The target is a bacterial protein of the nucleotidyltransferase family, and the binder is an antibody Fv made of a VH and a VL domain. The site spans two helical stretches of the target and the loops beside them. Every structure and outcome described here comes from computation, and no binding has been measured.

Target sequence: MSIAKKNGNRGARSARGNPELARAKRILHKHLPELRERYSVKTLGVFGSYVRGEQKKKSDLDLLIEFEQTPTLLEFVHLKRHLGDLVGIPVDLVLKKTLKPHIGRYILAEVVPIA

Starting design: VH: QVQLPESGPRLVKPSETLSLTCSVSGESISNSANRWTWIRQHPGKGLEWIGNIHSSGITLYSPSLKTRLTISIDTSKNQFYLRLNSATAADTAVYYCARAALGRILGVMSYAIMDVWGQGTTVTVSS VL: DIVMTQSPLSLPVTPGEPASISCRSSQSLLDIFGQYSVDWYLQKPGQSPQLLIYLASNRASGVPDRFSGSGSGTYFTLKISRVEAEDVGVYYCMQSIKSPRTFGQGTKVEIK

Predicted structure:
Amino acid sequence: MSIAKKNGNRGARSARGNPELARAKRILHKHLPELRERYSVKTLGVFGSYVRGEQKKKSDLDLLIEFEQTPTLLEFVHLKRHLGDLVGIPVDLVLKKTLKPHIGRYILAEVVPIA
Amino acid sequence: QVQLPESGPRLVKPSETLSLTCSVSGESISNSANRWTWIRQHPGKGLEWIGNIHSSGITLYSPSLKTRLTISIDTSKNQFYLRLNSATAADTAVYYCARAALGRILGVMSYAIMDVWGQGTTVTVSS
Amino acid sequence: DIVMTQSPLSLPVTPGEPASISCRSSQSLLDIFGQYSVDWYLQKPGQSPQLLIYLASNRASGVPDRFSGSGSGTYFTLKISRVEAEDVGVYYCMQSIKSPRTFGQGTKVEIK
């Protein structure tokens, strides 16, 4: 289902889910145990164009992530690449704690948790 | 020195809940680099990983036990717990708690290693 | 689940001689950082397991240098260059690349 988000739910559009988002969520959920234990992931969620149903062929999958132990830059880059390999789509990985307060509220309002 | 003594009933009747406590001393259970782990060893057999918990409350469970298993943590008491519902004779084992510490090599996150273990406590599930 | 298979399961040794234990995994243990996520533990008689080797080849703190680990892919080896009486017990390999963590069956090392 492609859901175009505006103010509230748009009832004129199909109720079909976003299959690309659903697939990405399923893959990421399957790997959560490893992500938590191996890479110190606390929370993981999807936001941005894939959640709004506005993704294009070349769109990155936007992931919001929080860690129990903050990774080094090298670890973060390796994990970003790994997540992209798992889902088969380039990933833009954003640390929750780097969100600016005002803009971050909009991201947090739309995020779809993986867990 | 970090120590992880296990405690709880040594005899559990079938269908009842197996409950154990791991008391952590020498370190705060809230250390965010650690996952607090349960492992068991069946009579005359090897080791089986049961699951773990982080001080945030986030758990990981062995899929084979997940439907019966609860691991919980009390940071104010510096303890974490194992509950295994509907015990059967197959749950008879020595139960260990262990610290799974996240380590780094050359600044790269390596993985959690179980570097500290409790002494183990034997639990028998029998009529 | 990743299956870890140890060989041999029983290893009688003469003190002063070398010993070697192998561990084979059902999948590659290579992590995204280029390290092999296999650890070795020793459980001495009447004791809890103790960590010997982590990430295939790194000795844990306080472990004598007669213990060494090696391997890659799906095949890993623990070697004791000169066995001492205190080395008796059951040796386990364990993988930690995938949940659930899984152990080999154990190798019982004893003095013959």

Residues are numbered sequentially along each chain, without an antibody numbering scheme, and those with no VH or VL label belong to the target. One helix presents Pro33, Glu34, Arg36, Glu37, Arg38 and Tyr39, followed by Ser40 and Lys42. A loop from Glu68 to Thr72 leads into the other helix, which carries Glu75, His78, Leu79 and His82.

The first step combines VH Ser32Arg with VH Gly107Glu and gives a poorer predicted binder. In the starting design, VH Ser32 hydrogen-bonds to Gln69 and the backbone of VH Gly107 to Thr72. Both mutations put long, charged side chains where small residues approach the target loop, so crowding is plausible. The variant cannot be placed reliably on the target, however, and the starting design is kept.

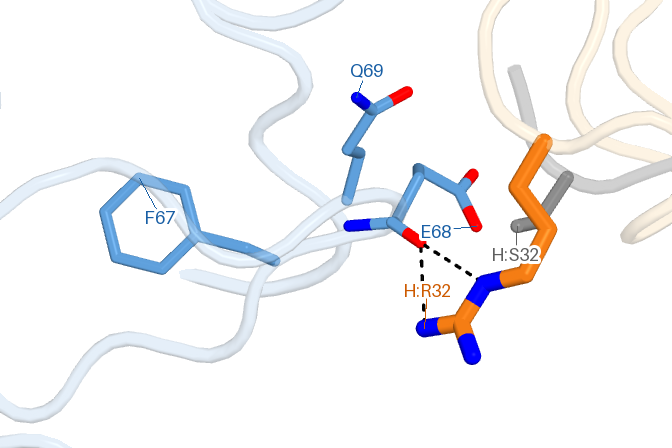
VH Ser32Arg near Phe67, Glu68 and Gln69, with the old side chain in gray, the new one in orange and target residues in blue. Only one of the repeated predictions is pictured each time, with dashes for its possible hydrogen bonds; the text goes by what most predictions agree on, which may be fewer bonds.

Together, VL Asp31Asn and VL Ile97Leu are predicted to weaken binding greatly. VL Asp31 forms a salt bridge with Arg38, whereas VL Ile97 only grazes Glu34 and Arg38. Asparagine keeps the shape of aspartate without its charge, making loss of the bridge the likelier cause. This remains an inference, since two residues change and no dependable binding geometry emerges.

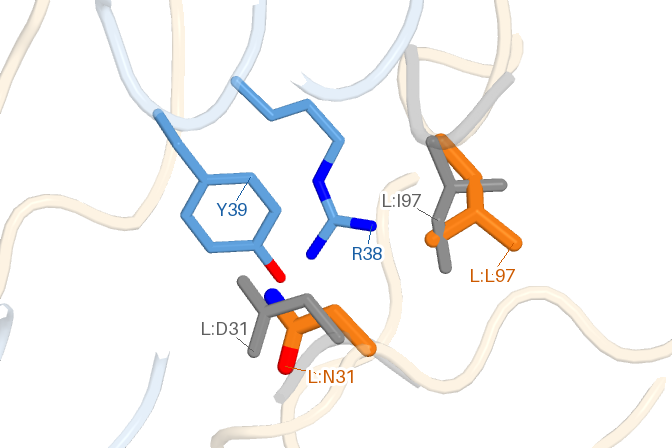
VL Asp31Asn and VL Ile97Leu, shown with Arg38 and Tyr39.

Pairing VL Asp31Ile with VL Ile32Phe gives a much poorer predicted binder. Isoleucine cannot replace the carboxylate that pairs with Arg38, and phenylalanine may fit badly where VL Ile32 rests against Tyr39, His78 and His82. The variant's placement is too uncertain to test either idea.

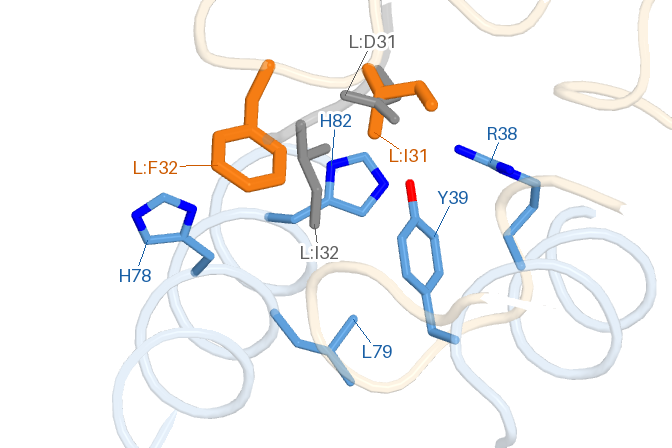
VL Asp31Ile and VL Ile32Phe, laid onto the earlier design's pose, with Arg38, Tyr39, His78, Leu79 and His82.

On its own, VL Ser37Val is predicted to diminish binding. The serine hydrogen-bonds to Arg38, and valine replaces its hydroxyl with a branched, nonpolar group. The variant has no trustworthy pose, but the result suggests that Arg38 prefers a small, polar neighbor here.

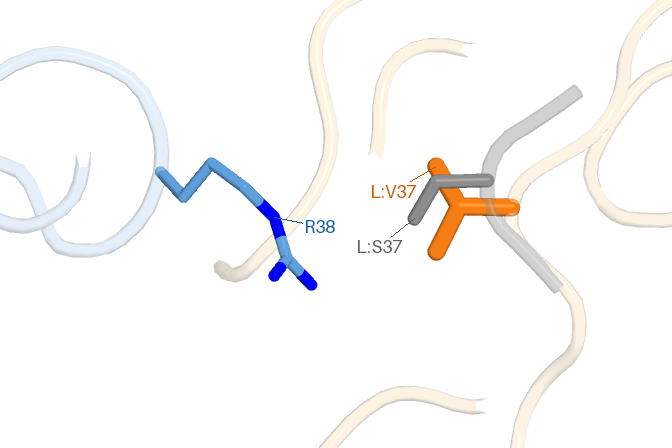
VL Ser37Val beside Arg38.

The next step brings together VH Leu102Tyr, VH Ala112Arg and VL Ile97Val, and is predicted to strengthen binding greatly. Where the leucine met only Gln69, VH Tyr102 lies against Ser40 as well. VH Ala112 scarcely reached Glu37 and Arg38, but the arginine hydrogen-bonds to the Glu37 backbone and forms a salt bridge with Glu68, linking helix and loop. VL Val97 remains peripheral.

Nearby, VH Ser110 gains hydrogen bonds to Glu75, while those from VH Ser56 to Glu68 and from VH Gly107 to Thr72 disappear. The two VH mutations offer the clearest explanation for the gain, although this step cannot divide the credit. All three are carried forward in the best design so far.

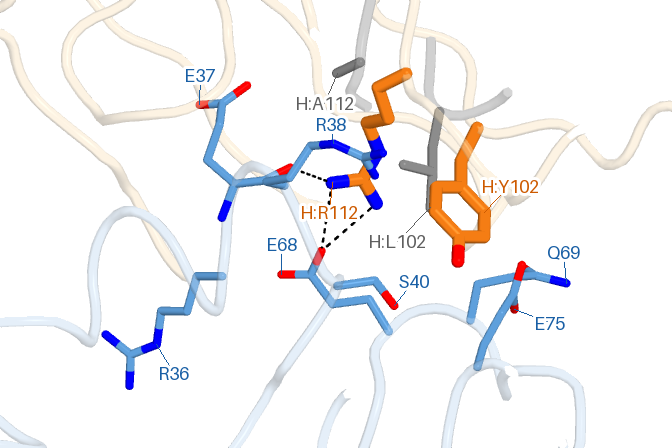
VH Leu102Tyr and VH Ala112Arg among Arg36, Glu37, Arg38, Ser40, Glu68, Gln69 and Glu75.

Combining VH His54Arg, VH Tyr111His and the reversion VH Tyr102Leu is predicted to be harmful. The histidine at VH position 54 rested against Glu68, and the arginine forms a salt bridge there and hydrogen-bonds to the Arg36 backbone. Yet the pose shifts, and VH Arg35 trades its own bridge with Glu68 for one with Glu37. Neither VH Leu102 nor VH His111 holds a steady contact, and VH Ile58 and VH Leu60 lose Lys42 and Arg36, respectively. The new ion pair seems to displace an existing one while packing is lost, and the mutations are dropped.

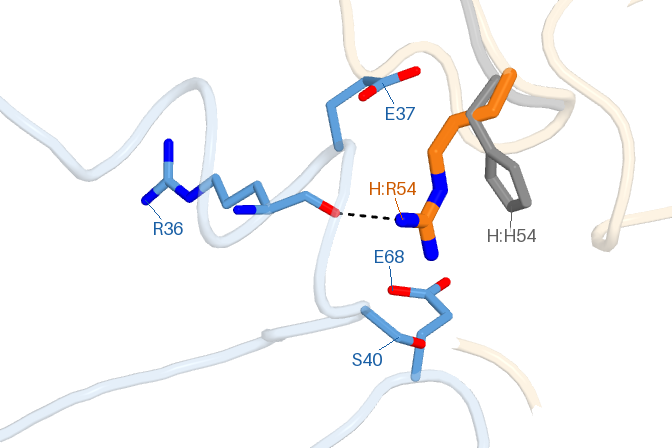
VH His54Arg with Arg36, Glu37, Ser40 and Glu68, the old binder laid onto the new pose.

VH Ser110Pro makes a better predicted binder. The serine hydrogen-bonded to Glu75 through both side chain and backbone. Proline gives up these bonds and lays its ring against Glu75, while keeping a backbone hydrogen bond to Arg38. VH Met109 loses contact with Leu74 and Glu75, and VL Ile32 gains contact with His78. The contacts alone do not explain the improvement, though proline may stiffen CDR-H3 in a suitable shape. It joins the best design so far.

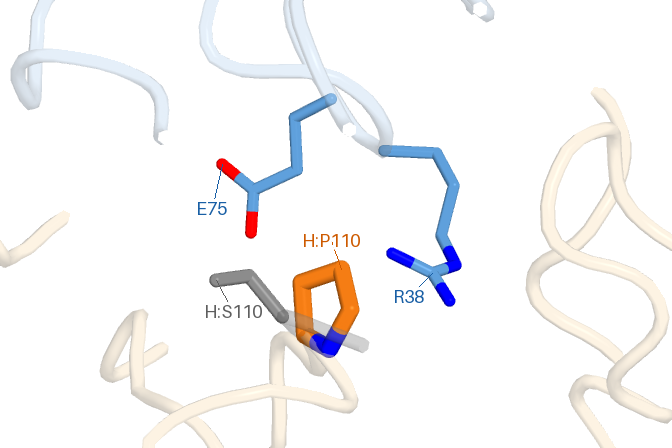
VH Ser110Pro with Arg38 and Glu75.

With VH Tyr102Asn, the design becomes a much poorer predicted binder. The tyrosine covered Ser40 and Gln69, whereas the shorter asparagine only brushes Gln69. VH Arg104 also loses its packing against Thr72, and VH Arg112 against Glu37. This single mutation shows that the position matters, probably because a broad ring fills the space and supports its neighbors. Tyrosine stays.

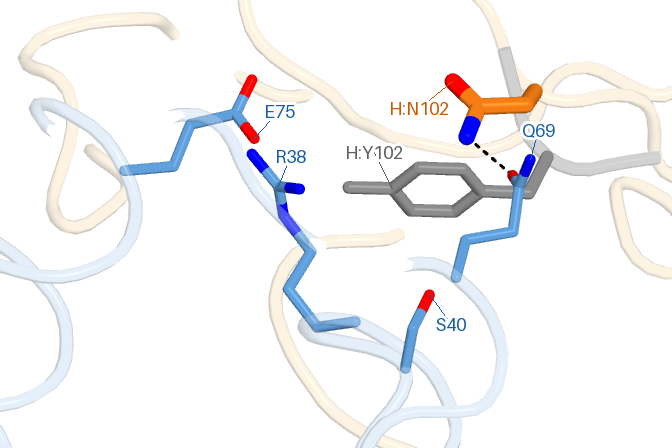
VH Tyr102Asn, shown with Arg38, Ser40, Gln69 and Glu75.

In CDR-L3, VL Ser99Met and VL Arg101Val together are predicted to boost binding. The serine touched only Pro33, but methionine extends along Pro33, Glu34 and Glu37, and its backbone hydrogen-bonds to Glu34. Valine gives up the arginine's salt bridge and hardly reaches Glu37. Broader packing on the helix may outweigh that loss, although neither mutation is tested alone. Both are carried forward.

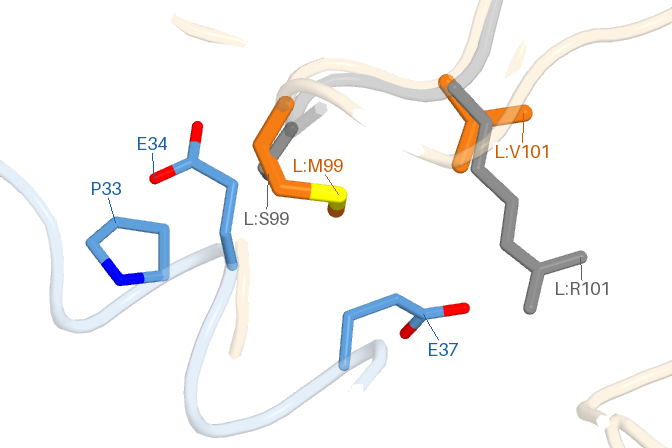
VL Ser99Met and VL Arg101Val beside Pro33, Glu34 and Glu37.

A step joining VL Ile32Glu and VL Ser37Ala is predicted to weaken binding. In the best design so far, VL Ile32 nestles among Tyr39, His78, Leu79 and His82, with a backbone hydrogen bond to Tyr39. Glutamate hydrogen-bonds to Tyr39 through its side chain and still meets His82, but loses His78 and Leu79. Alanine retains little of the serine's contact with Arg38. A charge probably suits this largely nonpolar patch poorly, though either mutation could contribute, and neither is kept.

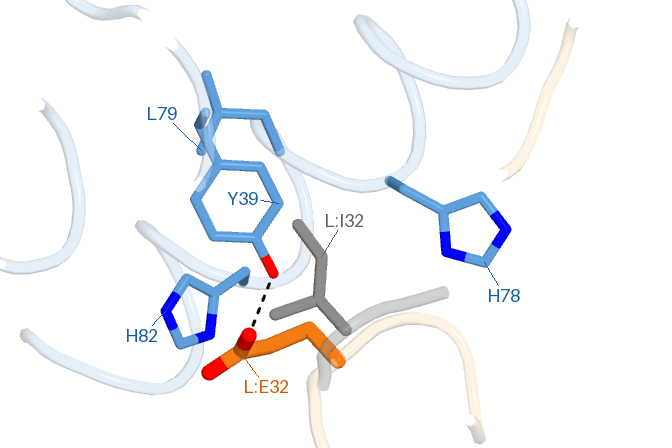
VL Ile32Glu among Tyr39, His78, Leu79 and His82.

VL Ser96Leu is predicted to be harmless but brings no clear benefit. The serine lay at the edge of contact with Arg38, and leucine rests against both Glu37 and Arg38. VH Tyr102 also gains a hydrogen bond to Glu75, and VL Phe33 reaches Arg38. These extra contacts do not translate into a better outcome, so serine is retained.

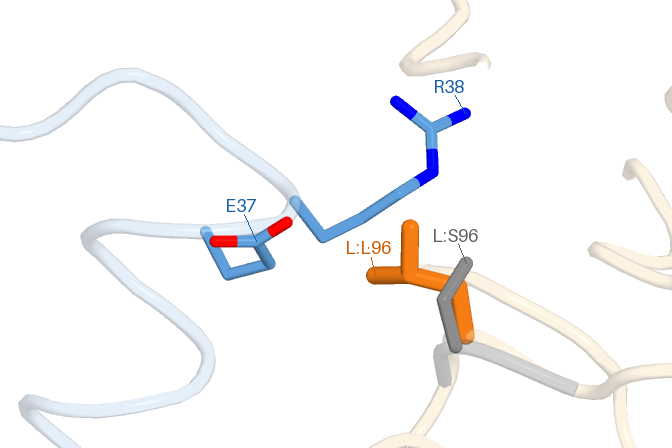
VL Ser96Leu next to Glu37 and Arg38.

VH Arg104Gly with VH Gly107Ser is predicted to diminish binding sharply. VH Arg104 hydrogen-bonds to the Thr70 backbone, lies along Thr72 and Glu75, and forms a salt bridge with Glu75. Glycine preserves almost none of this. VH position 107, already only faintly in touch with Thr72, has no steady contact as serine. VL Ile32 also loses its hydrogen bond to Tyr39 and its contact with Leu79. Removing the arginine is the more likely cause, and the pair is rejected.

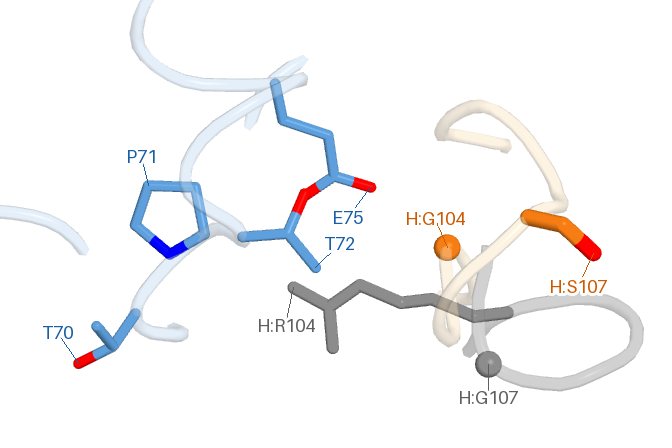
VH Arg104Gly and VH Gly107Ser near Thr70, Pro71, Thr72 and Glu75.

Introducing VH Ser32Asp and VH Arg35Gln yields a far poorer predicted binder. VH Ser32 hydrogen-bonds to Gln69 and the Glu68 backbone, while aspartate makes only glancing contact. VH Gln35 hydrogen-bonds to Glu68 and the Arg36 backbone, but cannot reproduce the arginine's salt bridge with Glu68. The pose shifts, separating VH Asn52 from Glu37 and VH Tyr102 from Gln69. Adding a negative charge and removing a positive one probably both work against this acidic surface, and neither change is kept.

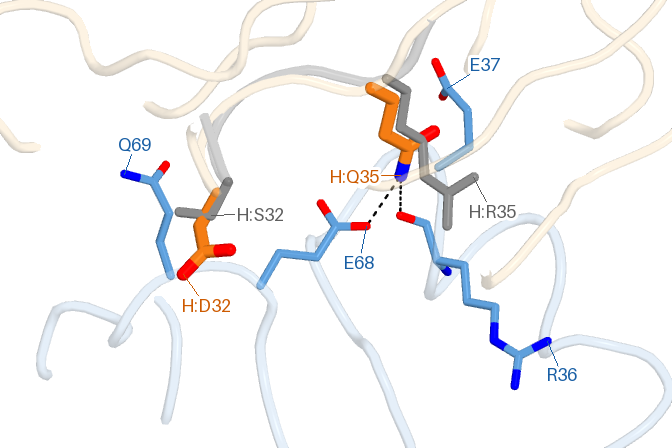
VH Ser32Asp and VH Arg35Gln with Arg36, Glu37, Glu68 and Gln69.

Alone, VL Asp31Tyr is predicted to be very harmful. The aspartate pairs with Arg38 and touches Tyr39, whereas tyrosine merely leans on Arg38. Its neighbor VL Ile32 loses its hold on Tyr39 and His78. Along with the earlier asparagine and isoleucine variants, this suggests that the carboxylate both binds Arg38 and helps to position CDR-L1. Aspartate stays.

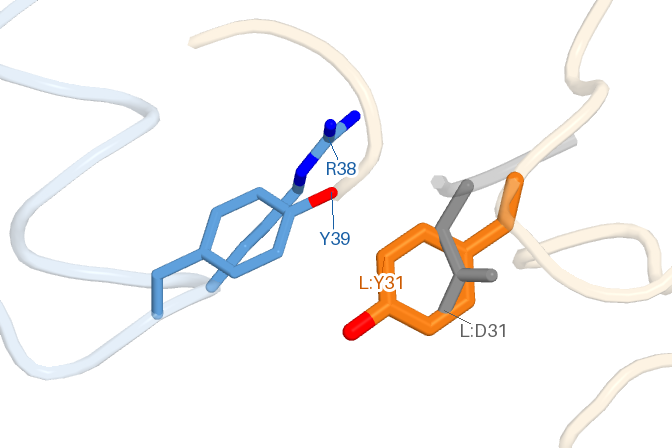
VL Asp31Tyr beside Arg38 and Tyr39.

VL Ser96Trp is predicted to weaken binding severely. Tryptophan lies against Glu37 in place of the serine's faint contact with Arg38, and VH Arg104 loses its packing against Glu75. These changes do not fully account for so large an effect. Since leucine is tolerated here, the indole may simply be too bulky.

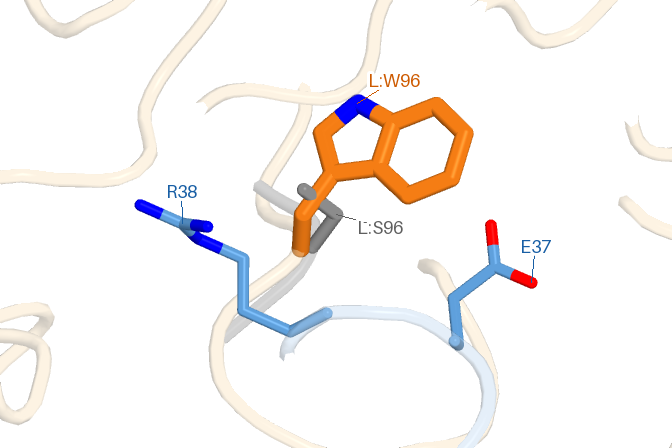
VL Ser96Trp with Glu37 and Arg38.

The best design overall carries VH Leu102Tyr, Ser110Pro and Ala112Arg, and VL Ile97Val, Ser99Met and Arg101Val. It is a far better predicted binder than the starting design, and its interface is modelled with confidence.

Final design: VH: QVQLPESGPRLVKPSETLSLTCSVSGESISNSANRWTWIRQHPGKGLEWIGNIHSSGITLYSPSLKTRLTISIDTSKNQFYLRLNSATAADTAVYYCARAAYGRILGVMPYRIMDVWGQGTTVTVSS VL: DIVMTQSPLSLPVTPGEPASISCRSSQSLLDIFGQYSVDWYLQKPGQSPQLLIYLASNRASGVPDRFSGSGSGTYFTLKISRVEAEDVGVYYCMQSVKMPVTFGQGTKVEIK

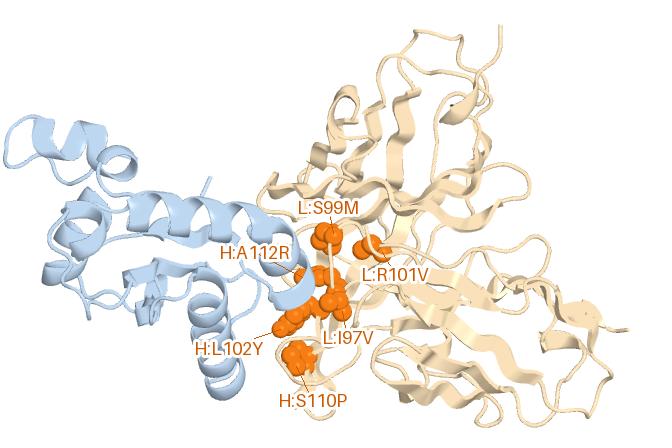
The whole final complex, with the target in pale blue, the binder in pale orange and the side chains that differ from the start as orange spheres.

For this target, the predictions favor matched charges: arginines at VH positions 35 and 112 facing Glu68, another at VH 104 facing Glu75, and aspartate at VL 31 facing Arg38. Small hydroxyl side chains suit VH 32, beside Gln69, and VL 37, beside Arg38. The favored packing comes from tyrosine at VH 102 over Ser40 and Gln69, proline at VH 110 against Glu75, isoleucine at VL 32 between the helices, and methionine at VL 99, tested with valine at VL 101, along Pro33, Glu34 and Glu37.

The predictions argue against removing the carboxylate at VL 31, shrinking VH Tyr102 or placing tryptophan at VL 96. Less directly, from combined mutations, they disfavor removing VH Arg35 or Arg104, putting a charge at VH 32 or VL 32, and adding another arginine near Glu68 at VH 54.